Designing a nanobody against the antitoxin HipB

The target is antitoxin HipB from an unclassified Variovorax, possibly a single domain of it: MADIRPVGKTYMRQVLSTPSQLGLLLKSGRRAAGLPQAELARRMGISQSRISHMELHPESVSLEQLLALFGLLGMELIVQSRSAAPIAQEW

The starting nanobody, numbered sequentially rather than by an antibody scheme: QVQLQESGGGLVQAGGSLRLSCTASGRTSGIFSMGWFRQAPGKEREFVATVWRSNGDTDYADSVKGRFTISRDNAKNTVYLQMNSLKPEDTAVYYCAAFVFPRAGVPRIYRYWGQGTQVTVSS

The two are predicted to dock like this:
Amino acid sequence: MADIRPVGKTYMRQVLSTPSQLGLLLKSGRRAAGLPQAELARRMGISQSRISHMELHPESVSLEQLLALFGLLGMELIVQSRSAAPIAQEW
Amino acid sequence: QVQLQESGGGLVQAGGSLRLSCTASGRTSGIFSMGWFRQAPGKEREFVATVWRSNGDTDYADSVKGRFTISRDNAKNTVYLQMNSLKPEDTAVYYCAAFVFPRAGVPRIYRYWGQGTQVTVSS
């Protein structure tokens, strides 16, 4: 069974190049899921202040914590070569 | 398919100490954190403390900071909660929790609970 499927023709993927982009992604992903920080914290098994800290200081988030957050937010981390990008090689 | 077994609960006088332990068995390789929640009668289950597997990072509820310490023994898949300076308001059933990455290719996490151990703090 596929766990995550692209939705039609949408380009919902986001390239992450800097830690600050991660903080914005986490906040927007949480809001898109309709989750207050307190609820995400409860589901992750940490304090709300820790969730707030992670959104403001994404450099403090370990890989393990990031993967857990993505799992709770219905997101996944994809690694691909630039030459393997899905037909995004026009200018 | 993670089973959690708590121990160490009991009755203690205010100001006293208790040490809880929780051992995970079964498919433990996917556990990325373990921790404790508690539930007093008539209240919602609340977060107490957690420790992360890979880096040992910890987090605590404000109500227990400075009094409780969580630690882990990775080789035994066991976490401990040292509870000092106990107060009557710490009276609750304490539940161990384990948070688990499933098999690869599944972007979800799972949470498992123990059966709970009673902690009663008398004045």

All structures and outcomes here are computed rather than measured, and real binding may differ.

Problem: Is predicted binding preserved, improved or reduced following W52F+P107G+I109S?

Solution: Improved, and this variant becomes the baseline. In the binder's CDR2, the smaller Phe52 keeps tryptophan's contacts with target Met44, Ile46 and Gln65 but gives up Glu64 and Ala68. In CDR3, Gly107 and Ser109 make no steady contact, where Ile109 met target Leu72. The binder shifts, bringing its Phe32 against Met44 and its Phe99 against Arg43. A better overall fit may be responsible, but no substitution can be credited alone.

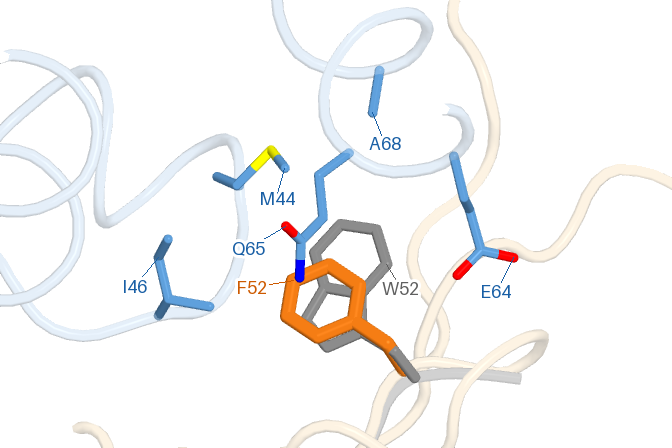
W52F, with the old side chain gray, the new one orange, and target Met44, Ile46, Glu64, Gln65 and Ala68 blue. The close-ups each come from a single predicted structure, whose polar contacts are dashed; the text follows the consensus of the predictions, so the two can differ.

Problem: With F32L+F52L+S54L, would the binder be expected to hold on more firmly?

Solution: No, far less firmly, and no reliable pose emerges. The baseline's Phe32 (CDR1) and Phe52 both lie against target Met44, while its Ser54 hydrogen-bonds to Glu64. Leucine offers neither a broad ring nor a hydroxyl, so both packing and polar pairing may suffer.

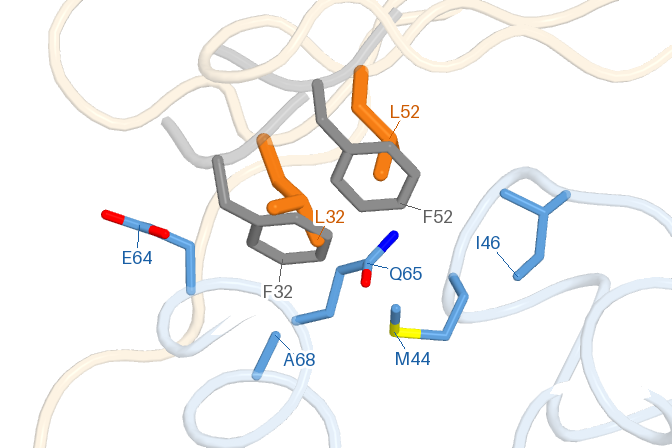
F52L and F32L beside target Met44, Ile46, Glu64, Gln65 and Ala68.

Problem: What happens to predicted binding with D57Q+F99Y+Y110P?

Solution: It gets much weaker. Neutral Gln57 keeps the hydrogen bond to target Gln65 but loses aspartate's salt bridge with Arg50. In CDR3, Tyr99 hydrogen-bonds to target Arg43 while leaving Met44 and Gly45, and Pro110 loses tyrosine's contacts with Arg43 and Leu72. The new bond apparently cannot repay these losses.

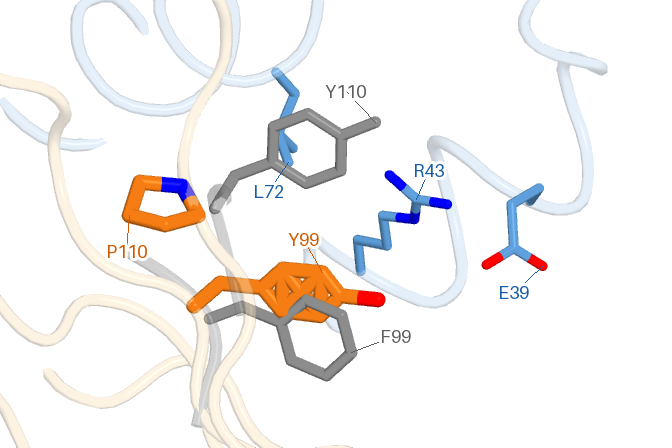
F99Y and Y110P near target Glu39, Arg43 and Leu72, with the old binder laid onto the new pose.

Problem: Up, down or flat: modelled binding after R53W+F99L+Y110T?

Solution: Sharply down. Leu99 keeps target Met44 but not Arg43 or Gly45, and neither Trp53 nor Thr110 finds a steady partner. The binder shifts, and its Phe101 leaves target Leu67. Thinner CDR3 packing is a plausible cause.

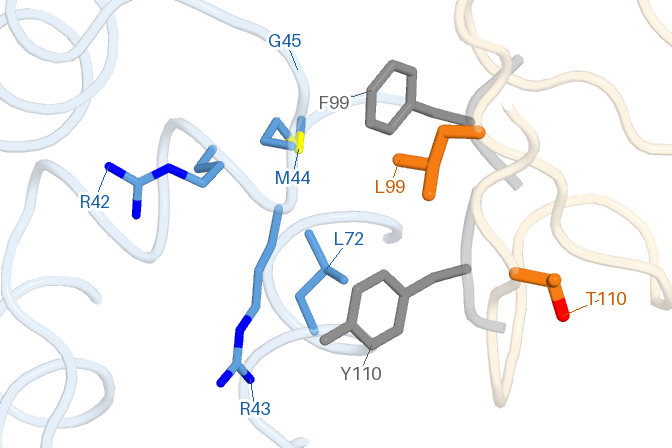
F99L and Y110T near target Arg42, Arg43, Met44, Gly45 and Leu72.

Problem: If we swap in F32T+F52D+F99Y, is the binder predicted to hold on any differently?

Solution: Yes, it largely loses hold, with no dependable pose. All three baseline phenylalanines touch target Met44. Threonine, aspartate and a tyrosine hydroxyl probably make poorer surroundings for that greasy side chain.

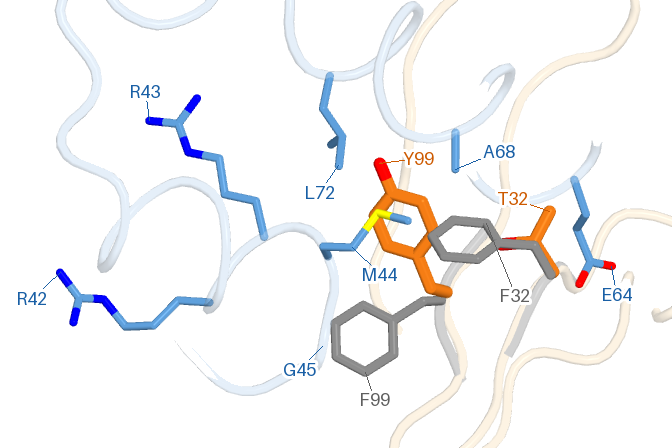
F99Y and F32T laid onto the earlier pose, near target residues including Arg43, Met44, Glu64 and Ala68.

Problem: Is computed binding preserved, improved or reduced following T50A+S54K+D59Q?

Solution: Greatly reduced, and the pose is uncertain. In the baseline's CDR2, Thr50 rests on target Gly45 and Ile46, Ser54 bonds to Glu64, and Asp59 bonds to the side chain and backbone of Ser47. Alanine fills less space, and the longer lysine and glutamine may overshoot these close partners.

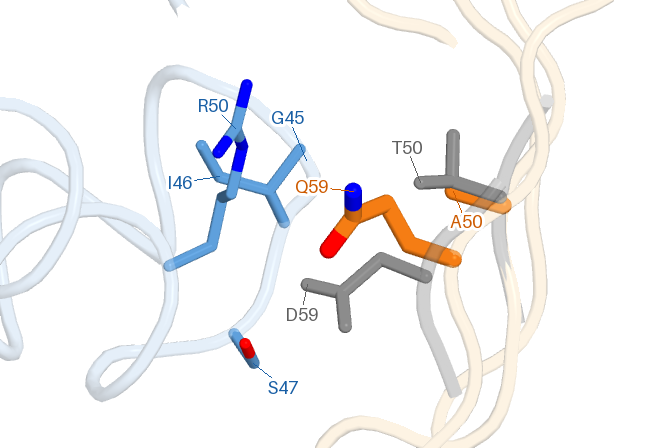
D59Q and T50A beside target Gly45, Ile46, Ser47 and Arg50.

Problem: Would T50A+D57Y+F101L give a firmer predicted hold?

Solution: No, a far looser one, without a trustworthy pose. Besides trimming binder Thr50, this removes the charge that pairs with target Arg50 and the ring that covers target Glu64, Leu67 and Ala68. Any of these could matter.

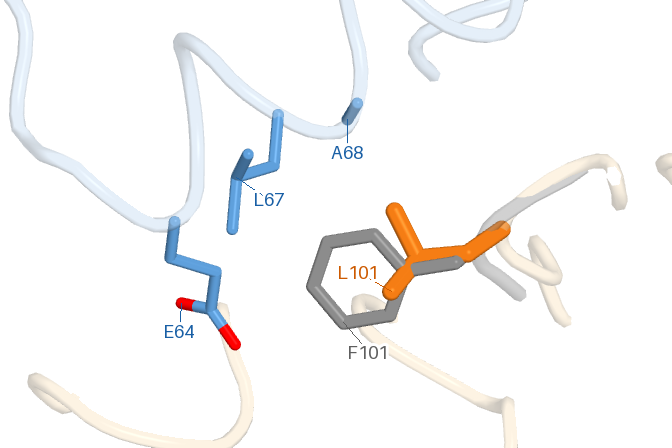
F101L beside target Glu64, Leu67 and Ala68.

Problem: What happens to modelled binding if we go with F99I+F101A+P102I?

Solution: It weakens greatly, and no convincing pose remains. CDR3 loses the rings that meet target Met44 and Ala68, plus the proline lying against Gly71 and Leu72. The replacements are still hydrophobic, which suggests that shape matters too.

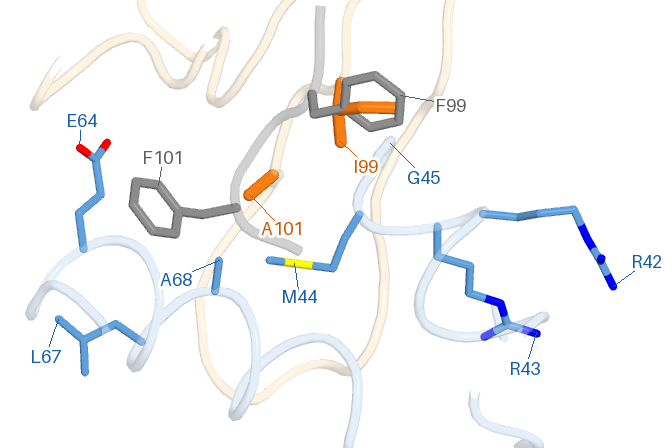
F99I and F101A near target residues including Met44, Gly45, Leu67 and Ala68.

Problem: Up, down or flat: predicted binding after D57E+F99Y+R111K?

Solution: Down. Glu57 keeps the links to target Arg50 and Gln65, Tyr99 trades contact with Arg43 for a hydrogen bond to Arg42's backbone, and Lys111 only grazes Arg42, as arginine did. However, binder Thr58 loses its backbone bond to Arg50. Even conservative substitutions may disturb their neighbours.

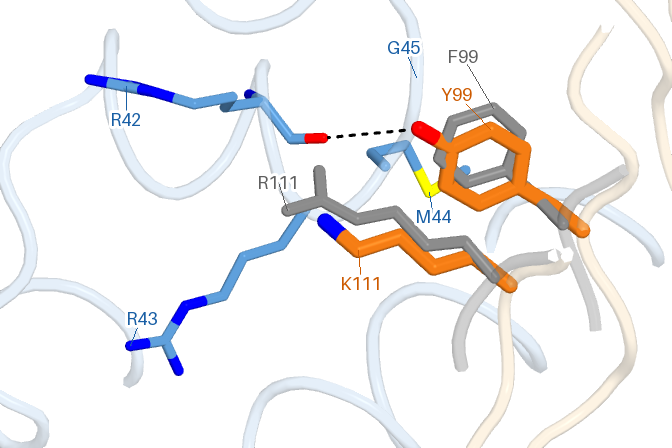
F99Y and R111K near target Arg42, Arg43, Met44 and Gly45.

Problem: Does F52I+T58L+Y110F change the binder's expected hold?

Solution: Yes, it becomes far weaker, with no credible pose. Isoleucine may fit poorly where Phe52 meets target Met44, Ile46 and Gln65. Binder Thr58 reaches Arg50 through its backbone and Phe110 keeps a ring, so the old contacts say little about those two substitutions.

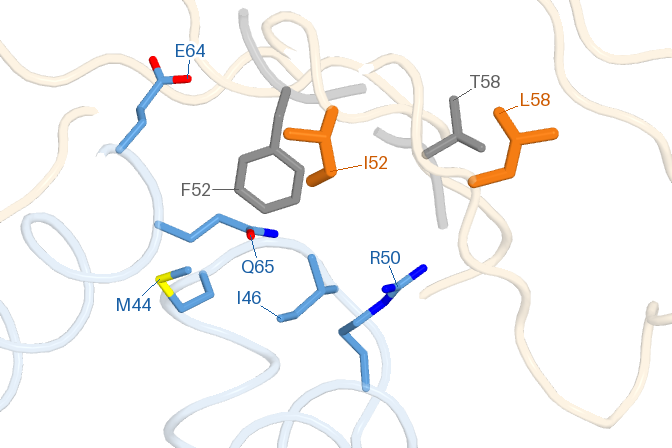
F52I and T58L near target Met44, Ile46, Arg50, Glu64 and Gln65.

Problem: Is modelled binding preserved, improved or reduced following F32L+N55R+D59G?

Solution: Much reduced, and the binder cannot be placed reliably. Its Asn55 only brushed target Ser62, so likelier causes are the loss of the Phe32 ring over Met44 and Ala68, and of the Asp59 carboxylate bonded to Ser47.

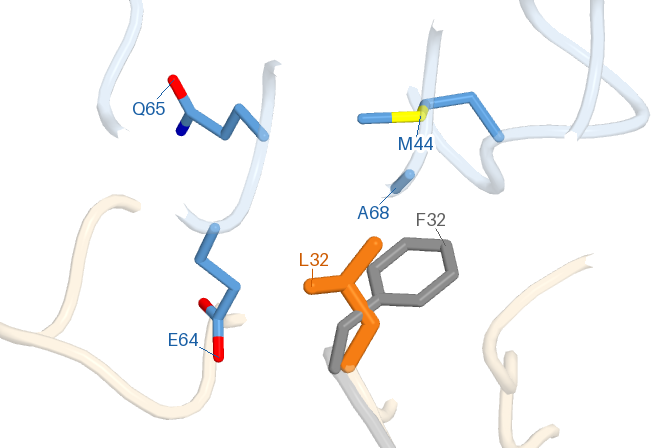
F32L laid onto the earlier pose, beside target Met44, Glu64, Gln65 and Ala68.

Problem: Had the binder carried F52W+T58P+F99V, would its predicted grip be firmer?

Solution: No, far weaker, with the pose in doubt. The starting design accommodates Trp52, which points toward the other substitutions. Proline may distort the binder backbone that bonds to target Arg50, and valine has less reach toward Met44 and Gly45.

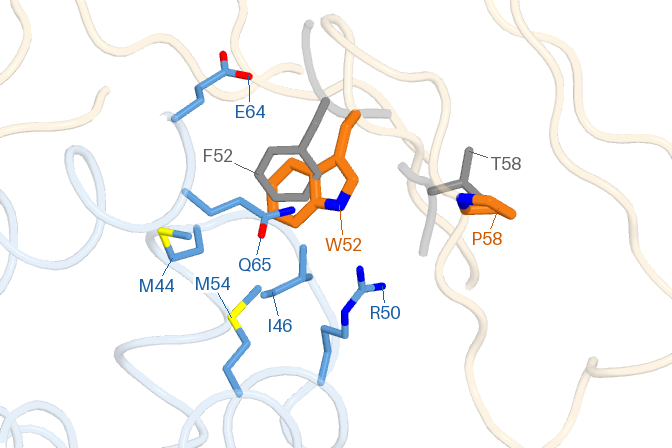
F52W and T58P near target residues including Met44, Ile46, Arg50 and Gln65.

Problem: What happens to computed binding with R53W+P102S+Y110T?

Solution: It gets weaker. None of the new residues touches the target steadily, so the contacts that Pro102 and Tyr110 made with target Leu72 vanish. Binder Phe52 also leaves Met44. R53W+F99L+Y110T fares worse still, suggesting that in this setting F99L costs more than P102S.

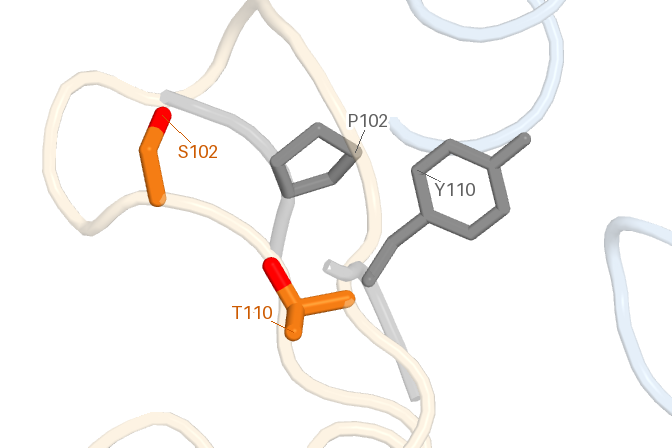
P102S and Y110T, with the old binder laid onto the new pose and no target residue close enough to draw.

Problem: Up, down or flat: expected binding after F101V+P102S+Y110I?

Solution: Far down. Val101 keeps target Ala68 and gains Gly71 but loses Glu64 and Leu67, while Ser102 and Ile110 make no lasting contact. Binder Arg111 also nears the like-charged target Arg42. Reduced coverage of the helix seems the main cost.

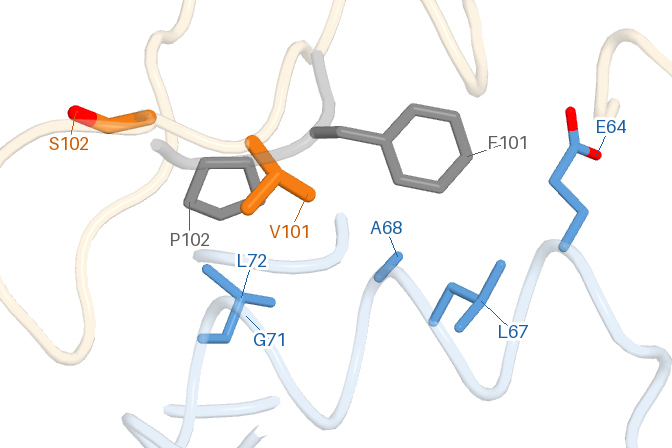
F101V and P102S beside target Glu64, Leu67, Ala68, Gly71 and Leu72.

Problem: If we swap in F32I+S33K+F52L, does the modelled hold change?

Solution: Yes, it weakens drastically, leaving no well-defined pose. Two binder rings against target Met44 become aliphatic, and a long, charged lysine replaces a serine that scarcely reached it. Poorer packing or a buried charge could be responsible.

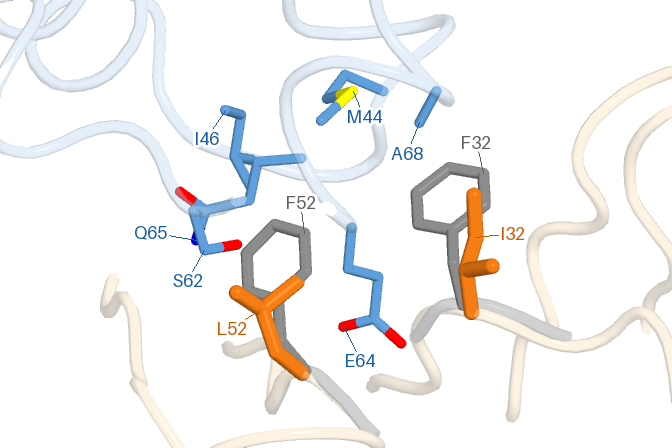
F32I and F52L laid onto the earlier pose, near target residues including Met44, Ile46, Gln65 and Ala68.

Problem: Is predicted binding preserved, improved or reduced following S33H+Y110D+R111H?

Solution: Improved, and this variant replaces the baseline. In CDR1, His33 hydrogen-bonds to the backbone of target Met44 and lies against Gly45 and Ile46, while binder Thr50 and Phe52 release Ile46. A polar ring plausibly suits this exposed backbone. Asp110 and His111 have no steady contacts, so Tyr110's packing seems dispensable here, and the lower positive charge may help near target Arg42 and Arg43. Their shares of the gain cannot be separated.

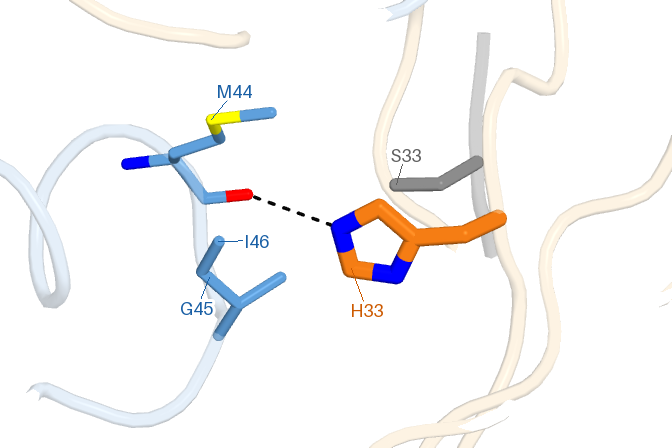
S33H beside target Met44, Gly45 and Ile46.

Problem: Would F52M+F99M+F101N be expected to make the binder hold on more firmly?

Solution: No, much less firmly. Met99 keeps target Met44 and Gly45, but Met52 leaves Met44 for Ser62 and Glu64. Asn101 bonds to Leu67's backbone and packs only against Ala68, and binder His33 loses its packing on Gly45 and Ile46. New hydrogen bonds apparently do not make up for the missing rings.

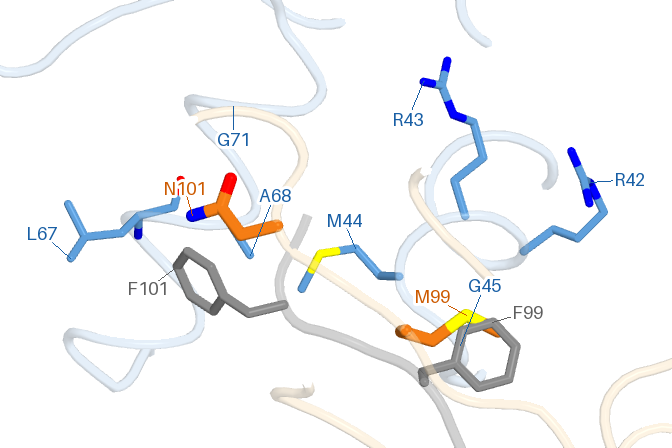
F99M and F101N near target residues including Met44, Gly45, Leu67 and Ala68.

The best design carries S33H+W52F+P107G+I109S+Y110D+R111H and is predicted to bind far better than the starting nanobody, with a confidently modelled interface: QVQLQESGGGLVQAGGSLRLSCTASGRTSGIFHMGWFRQAPGKEREFVATVFRSNGDTDYADSVKGRFTISRDNAKNTVYLQMNSLKPEDTAVYYCAAFVFPRAGVGRSDHYWGQGTQVTVSS

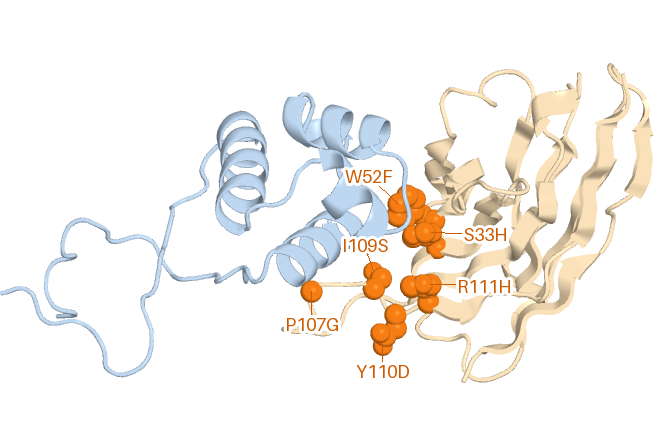
The final complex, with the target pale blue, the binder pale orange and side chains that differ from the start as orange spheres.

What does HipB want from a binder? Because substitutions came in groups, each preference is an inference. The predictions favor phenylalanines at binder positions 32, 52 and 99 around target Met44, with Phe101 and Pro102 along the helix bearing Ala68 and Leu72. His33 and the unchanged framework residues Phe37 and Phe47 cover the target's Gly45 loop.

Around that core, they favor short polar side chains: binder Ser54 for target Glu64, Asp57 for Arg50 and Gln65, and Asp59 for Ser47. Binder Gly107 and Ser109 meet target Arg43 through their backbones, and positions 110 and 111 need no steady contact. They disfavor replacing the core phenylalanines with aliphatic or polar residues, even tyrosine at 99, and lengthening or neutralizing the CDR2 aspartates.